Mutations in a nanobody directed at the chaperone NapD

The target is the chaperone NapD from Gammaproteobacteria, and the sequence used may be one domain of it.

Target sequence: MAAPTHISSLLVHVRPELLAAVKANLRQLEGLELHQESPQGKLVVVLETEHERHILARIEQINALPGVLNAALVYHELLEAEGDAE

Starting nanobody sequence: QVQLVESGGGLVQAGGSLRLSCAASRRTSRIFSMAWFRQAPGKEREFVAKINRYGTYTTYGDSVKGRFTISRDNAEYLVYLQMDSLKPEDTAVYYCAAATRVTNSIGPPAFKYWGQGTQVTVSS

Predicted starting complex, target first:
């Protein structure tokens, strides 16, 4: 059986005045999708990764973006590997 | 294989409204975001609207913001496009598309499954 796909949700706190800029930078990351946002600077993002270790790498990458105060894992699930796309 | 089927297209007067629907031929947990695109004759396919897996986050093309609303029924893998205040320039074939990967992209290559399209014609 091929390795499962990891679907994770992160809570990302950002400086509210930089929300638009942070969103633009987040949108450039592959395997990431915005899930929710607030004008107070709380974002929920969803990640798709092939391995658990990639989740940590993504968290580090997000934490390094200008305007990001913190990024933390709040949900994680495994999906079976993508099967034949028939 | 998943097939997407659009419905609800037709002829409408400017200022009118239409609601498009898109249904998947089978349910699968691997359909994530869904989107509508449109293509007018002689033009490239244009992004219209996208909704995330959970129905909680939407993105719109600039030409339709405030007039169109995308929504979905997660239990039935149905996606809708409510089109209000229609203009002649909204005339196009509208395509439903589905992504099987987590992505913020609104470009056509991000979408694996495509419907055959439904014609929307807005008369002045």
């Amino acid at each position: 059986m091929a390795a499962p796909t990891h679907i994770s949700s992160l809570l990302v706190h950002v400086r509210p005045e930089l929300l638009a800029a942070v969103k633009a930078n987040l949108r450039q990351l592959e395997g990431l999708e915005l899930h929710q946002e607030s004008p107070q600077g709380k974002l929920v993002v969803v990640l798709e990764t092939e391995h658990e270790r990639h989740i940590l790498a993504r968290i580090e990458q997000i934490n390094a973006l200008p305007g990001v105060l913190n990024a933390a894992l709040v949900y994680h699930e495994l999906l079976e590997a993508e099967g034949d796309a028939e | 294989q998943v097939q997407l089927v659009e419905s609800g297209g037709g002829l409408v007067q400017a200022g009118g409204s239409l609601r498009l629907s898109c249904a998947a031929s089978r349910r699968t947990s691997r359909i994530f975001s869904m989107a509508w695109f449109r293509q007018a004759p002689g033009k490239e396919r244009e992004f219209v609207a996208k909704i995330n897996r959970y129905g909680t986050y939407t993105t719109y093309g600039d030409s339709v913001k405030g007039r169109f609303t995308i929504s979905r029924d997660n239990a039935e893998y149905l996606v809708y496009l409510q089109m209000d205040s229609l203009k002649p320039e909204d005339t196009a074939v509208y395509y439903c598309a589905a992504a099987t990967r987590v992505t913020n992209s609104i470009g056509p290559p991000a979408f694996k499954y495509w419907g055959q399209g439904t014609q929307v014609t807005v008369s002045s």

Every structure and every outcome below is a prediction model's view of the interface, not a laboratory result, and whether any of these designs really binds is unknown.

Trial 1 makes the mutation N104S in CDR3 of the starting design, the first incumbent. N104 packs against R27 on a target helix, pairs backbone to backbone with L32 on a target strand, and uses its side chain to hydrogen-bond the backbones of L32 and L34. The variant comes out ahead in the prediction, so S104 is carried forward. S104 keeps every one of these contacts except the bond to L34. Since the listed contacts shrink rather than grow, they do not explain the gain.

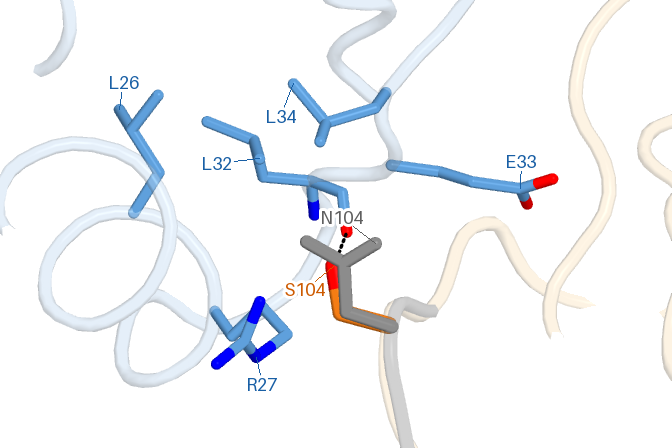
N104S, with the old side chain in gray, the new one in orange and target residues L26, R27, L32, E33 and L34 in blue. In every panel, a dashed line is a polar contact in that particular model; the text follows the consensus of the predictions, so the two can differ.

Trial 2 joins Y57W in CDR2 to R101N in CDR3. Y57 packs on the target's L34, H35 and E37 and hydrogen-bonds E37, while R101 packs on the target's E48 and forms a salt bridge with it. The pair comes out far behind the incumbent, which stays as it was. The model no longer places either new residue with confidence. Asparagine has no charge with which to replace the salt bridge to E48, a likely part of the loss, but the share of each mutation cannot be separated.

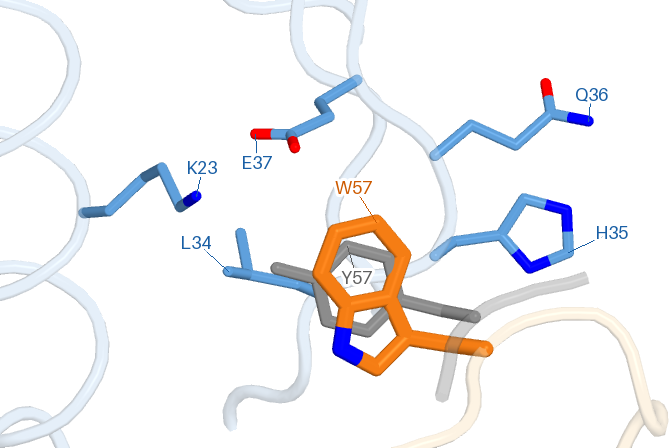
Y57W, drawn with target residues K23, L34, H35, Q36 and E37.

Trial 3 tests F32M in CDR1. F32 rests its aromatic ring on two nonpolar target residues, I7 and L79, both on strands. The prediction puts the variant behind, and F32 is retained. M32 makes only slight contact with I7 and L79. Elsewhere, the binder's K50 gains a salt bridge with the target's E33, but T56 loses both its packing and its hydrogen bond to H35. Methionine is nonpolar too, so the missing aromatic ring is the likelier weakness.

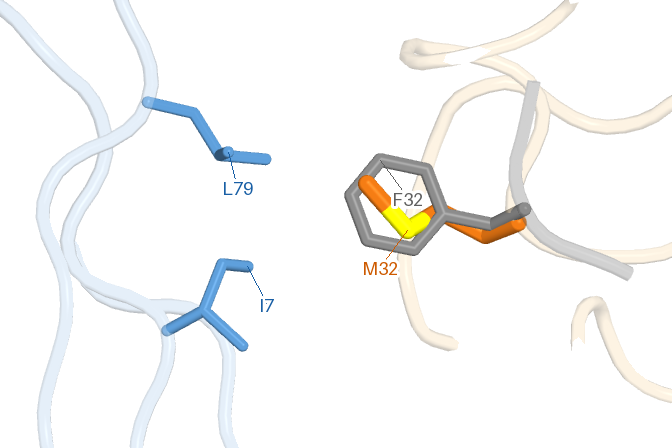
F32M, drawn with target residues I7 and L79.

Trial 4 combines V102P with S104N, both in CDR3. V102 packs on the target's G31, L32, E33, V46 and E48, and its backbone hydrogen-bonds E48. S104, carried from trial 1, packs on R27 and bonds with L32. This variant falls behind in the prediction and is not adopted. P102 packs only on I7, V46 and E48, without the backbone bond; N104 regains the bond to L34's backbone and also packs on E33. K50 now pairs with E33, and N52 takes over from T56 in contacting H35. Proline's rigid ring may disturb the loop, though the return of asparagine at 104 could also contribute.

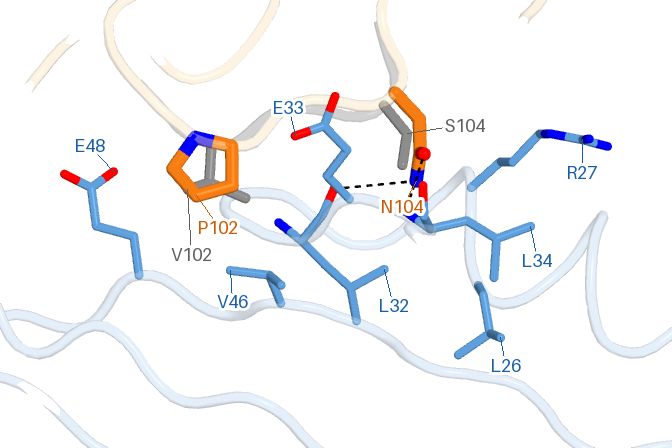
V102P and S104N, drawn with target residues L26, R27, L32, E33, L34, V46 and E48.

Trial 5 pairs Y57W with T103Q. In the incumbent, Y57 still packs on the target's L34, H35 and E37 and bonds E37, and its CDR3 partner T103 makes only slight contact with L32 and E33. The outcome is far behind the incumbent, which is kept. Neither W57 nor Q103 is placed confidently. Both new side chains are larger than the ones they replace, so crowding is possible, but nothing here assigns the loss to one of them.

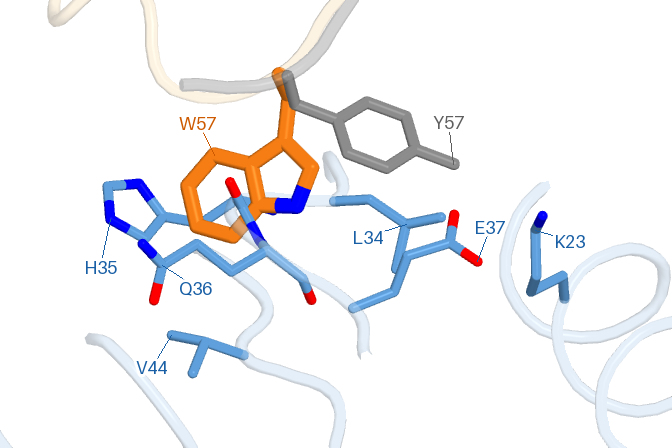
Y57W laid onto the earlier design's pose, drawn with target residues K23, L34, H35, Q36, E37 and V44.

Trial 6 makes the mutation G107A in CDR3, at a position with no steady contact to the target. The prediction scarcely separates the variant from the incumbent, and G107 stays. A107 also makes no steady contact, although the binder's Y54 now packs on the target's V46. A small change away from the interface would be expected to matter little.

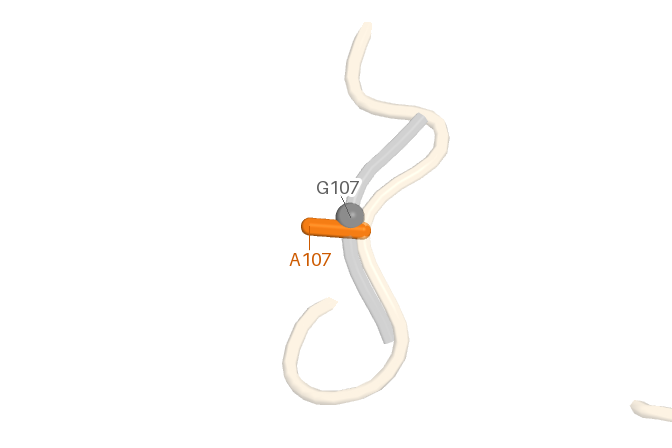
G107A, with no target residue close enough to be drawn.

Trial 7 introduces Y57F + T58A in CDR2. Y57 has the packing and the hydrogen bond to E37 already described; T58 has no steady target contact. The double mutant comes out far behind, and neither mutation is kept. F57 still packs on the target's L34, H35 and E37, but its bond to E37 is gone, while A58 remains without contact. A salt bridge from K50 to E33 appears as well. Phenylalanine differs from tyrosine only in lacking the hydroxyl, so losing that polar group is a reasonable suspect, with T58A not ruled out.

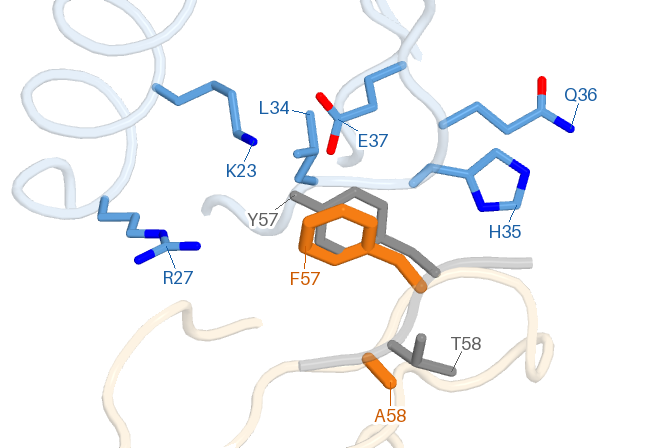
Y57F and T58A, drawn with target residues K23, R27, L34, H35, Q36 and E37.

Trial 8 joins Y54R in CDR2 to T103S in CDR3. Y54 packs on the target's H35, and T103 lies lightly against L32 and E33. The result is about level with the incumbent, so Y54 and T103 remain. R54 still packs on H35, and S103 keeps the same light contacts. The unchanged contacts fit the unchanged outcome, suggesting that packing on H35 does not demand an aromatic ring.

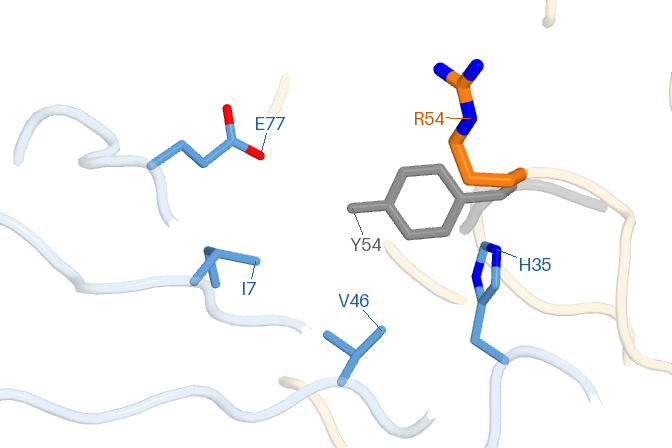
Y54R, drawn with target residues I7, H35, V46 and E77.

Trial 9 tests S29G in CDR1, where S29 packs on the target's L79. The prediction shows no real difference, and S29 stays in the incumbent. G29 has no steady contact with the target, while neighboring R30 gains a side-chain hydrogen bond to the backbone of E80, in a target loop. That new bond may offset the lost packing.

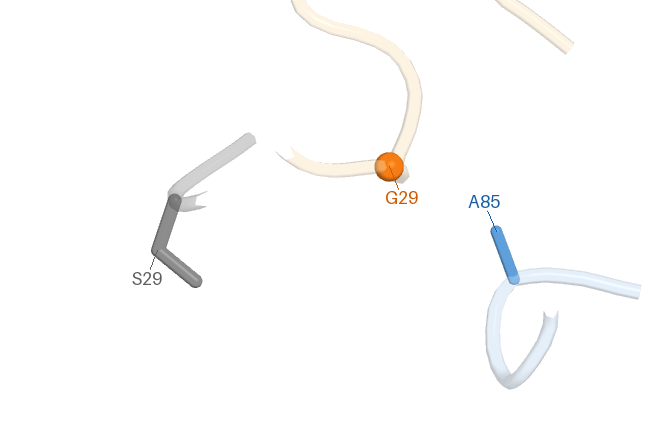
S29G, with the old binder laid onto the new pose and target residue A85 drawn.

Trial 10 pairs Y54F with T103F. The residues replaced are Y54, packed on the target's H35, and T103, with its slight contacts to L32 and E33. The variant comes out far behind, leaving the incumbent in place. The model gives no dependable placement for either phenylalanine. At 103, a bulky nonpolar ring replaces a small polar side chain, which could be the more disruptive change, but the two were not tested apart.

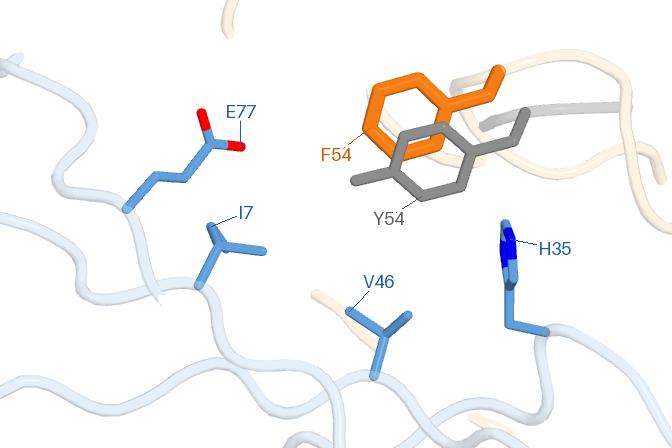
Y54F, drawn with target residues I7, H35, V46 and E77.

Trial 11 combines F32M with T103S. F32 packs on the target's I7 and L79; T103 only grazes L32 and E33. The pair lands behind the incumbent, and both original residues stay. M32 again has only slight contact with I7 and L79, and S103 touches the target as lightly as T103 did. New bonds run from R30 to E80's backbone, from K50 to E33 and from T100 to E82, yet T56 again loses H35. As in trial 3, methionine seems a poorer match than an aromatic ring for this nonpolar patch.

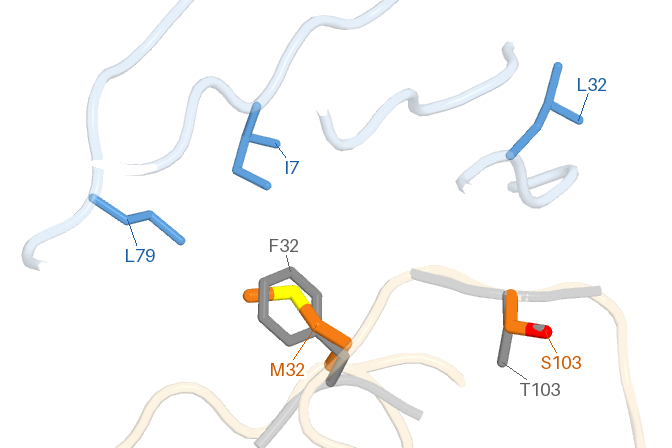
F32M and T103S, drawn with target residues I7, L32 and L79.

Trial 12 makes the single mutation Y57I. It replaces the tyrosine that packs on the target's L34, H35 and E37 and hydrogen-bonds E37. In the prediction the variant falls far behind, and Y57 is retained. I57 has no confident placement. Here the loss belongs to position 57 alone: isoleucine is nonpolar but has neither the aromatic ring nor the hydroxyl, and one or both probably matter.

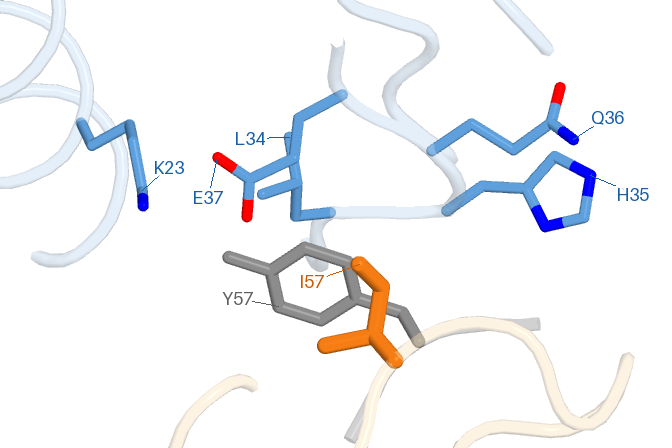
Y57I, drawn with target residues K23, L34, H35, Q36 and E37.

Trial 13 pairs T103N with K112A, both in CDR3. T103 makes light contact with the target's L32 and E33, and K112 makes light contact with E82 in a target loop. The variant comes out behind, so neither mutation is carried forward. N103 keeps its light contacts, whereas A112 has no steady contact. Removing a positive charge near acidic E82 may cost something, although T103N could share the blame.

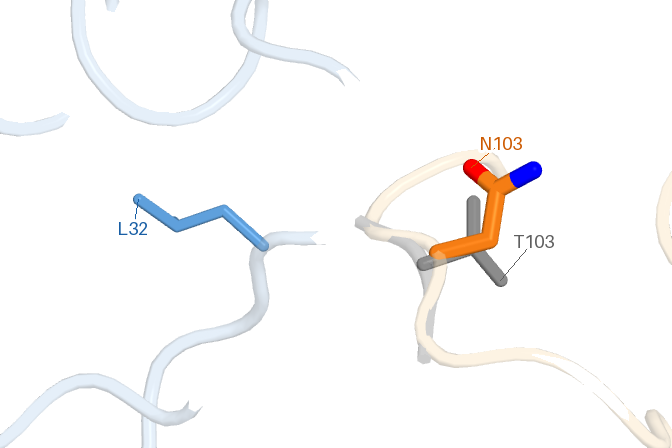
T103N, drawn with target residue L32.

Trial 14 returns to S29, which packs on the target's L79, with S29D. The outcome is about even with the incumbent, and serine is kept. D29 touches L79 only weakly. Together with S29G, this suggests that the serine's packing contributes little to the predicted interface.

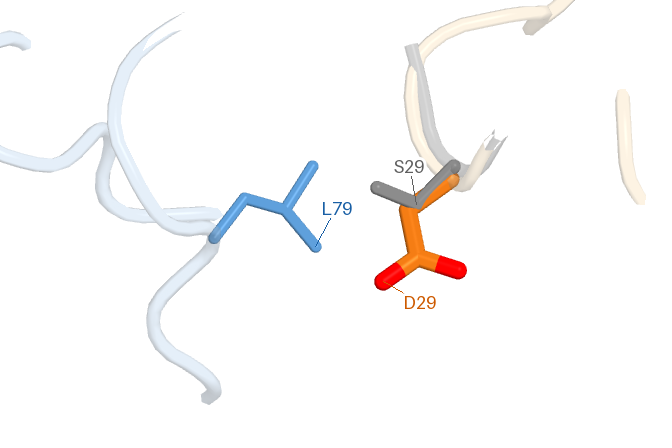
S29D, drawn with target residue L79.

Trial 15 combines R53T and Y54H, neighbors in CDR2. R53 forms a salt bridge with E77 of the target, and Y54 packs on H35. The pair comes out ahead in the prediction, and both mutations join S104 in the incumbent. T53 hydrogen-bonds E33 through both its backbone and its side chain, and H54 still packs on H35. R30 gains a bond to E80's backbone but loses a salt bridge with E48 and a bond to T5; F32 no longer packs on L79. The new bonds to E33 may outweigh these losses, but the gain belongs to the pair.

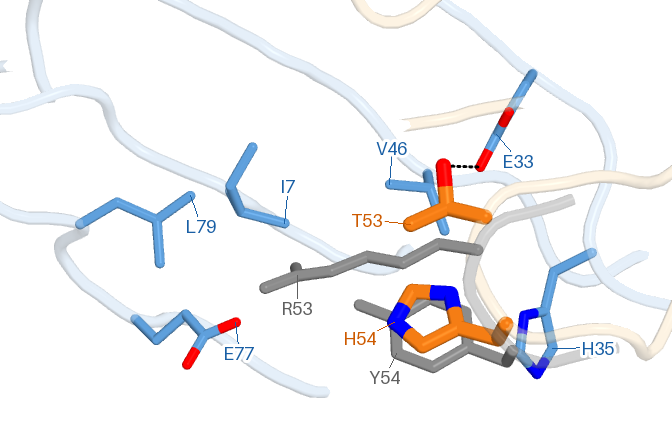
R53T and Y54H, drawn with target residues I7, E33, H35, V46, E77 and L79.

Trial 16 joins R30Y to F32N in CDR1. In the new incumbent, R30 packs on the target's L79 and E82, its side chain bonds E80's backbone, and its own backbone bonds E82. F32 packs on I7. The double mutant comes out far behind and is set aside. Neither new residue is placed with confidence. The pair removes a positive charge beside acidic E82 and puts a polar side chain against nonpolar I7, and either change could hurt.

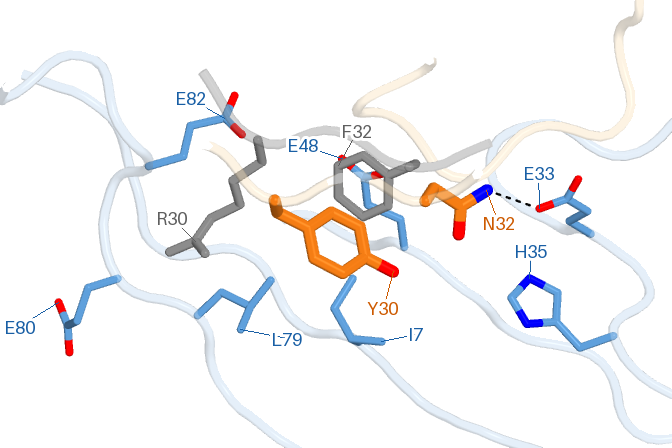
R30Y and F32N, drawn with target residues I7, E33, H35, E48, L79, E80 and E82.

Trial 17 tests Y57D alone. In the current incumbent, Y57 hydrogen-bonds the target's K23 and R27, both on a helix, and packs on L34, H35 and E37. The prediction places the variant far behind, and Y57 stays. D57 is not confidently positioned. Aspartate's negative charge might seem suited to K23 and R27, but its small side chain cannot supply the ring's packing, a likely reason for the loss.

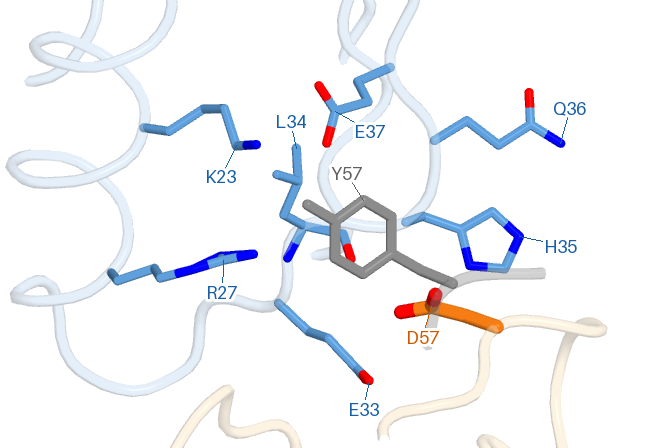
Y57D, drawn with target residues K23, R27, E33, L34, H35, Q36 and E37.

Trial 18 combines R30P with S104T. R30 has the contacts with L79, E80 and E82 given in trial 16, and S104 packs on the target's R27 and bonds with L32. The variant comes out far behind, so the incumbent is unchanged. Neither P30 nor T104 has a confident placement. Proline cannot replace arginine's charge or its side-chain hydrogen bond, a plausible cause, but the effect of S104T is not isolated.

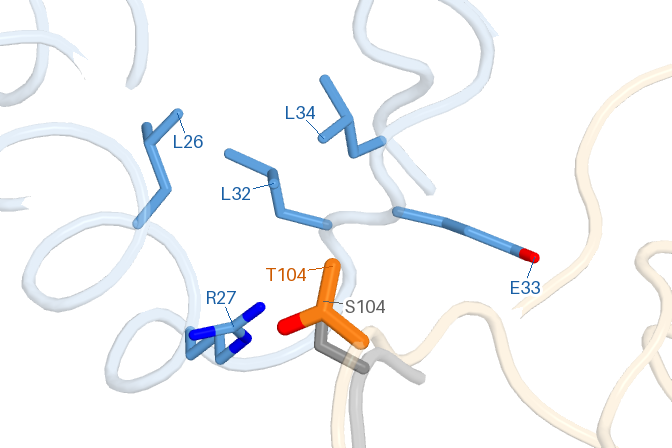
S104T, drawn with target residues L26, R27, L32, E33 and L34.

The overall best is the incumbent from trial 15, which carries N104S + R53T + Y54H. It comes out far ahead of the starting design in the prediction, with moderate confidence in its modelled interface.

Final nanobody sequence: QVQLVESGGGLVQAGGSLRLSCAASRRTSRIFSMAWFRQAPGKEREFVAKINTHGTYTTYGDSVKGRFTISRDNAEYLVYLQMDSLKPEDTAVYYCAAATRVTSSIGPPAFKYWGQGTQVTVSS

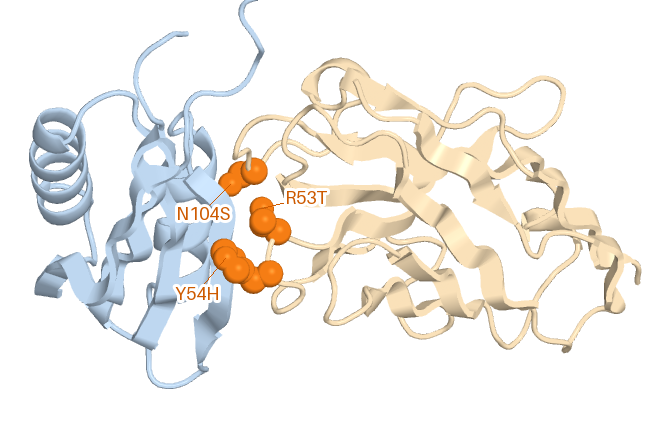
The whole final complex, with the target in pale blue, the binder in pale orange and the side chains that differ from the start as orange spheres.

Taken together, the predictions favor a binder that fits a mixed surface on NapD: nonpolar I7, L32, L34 and L79 among charged K23, R27, E33, E48 and E82. Position 57 carries the clearest demand. It wants tyrosine, whose ring packs on L34 and H35 while its polar group finds hydrogen bonds; isoleucine and aspartate each fail alone, and tryptophan and phenylalanine fare no better in pairs. Position 32 favors phenylalanine against I7, since methionine alone falls behind.

Positive charge appears useful at 30, near E82, and at 101, against E48, though both were changed only within pairs. Valine at 102 is likewise favored over proline, with the same doubt. At 104, serine is predicted to be better than asparagine, for reasons the contacts leave open. Threonine at 53 and histidine at 54 are favored as a pair; 54 also seems to accept arginine. Serine appears tolerated at 103, but larger residues there occur only in losing pairs. Positions 29 and 107 offer little leverage. What to avoid, on these predictions, is trading away the ring at 57 or 32, and, less certainly, the arginines facing the target's acidic residues.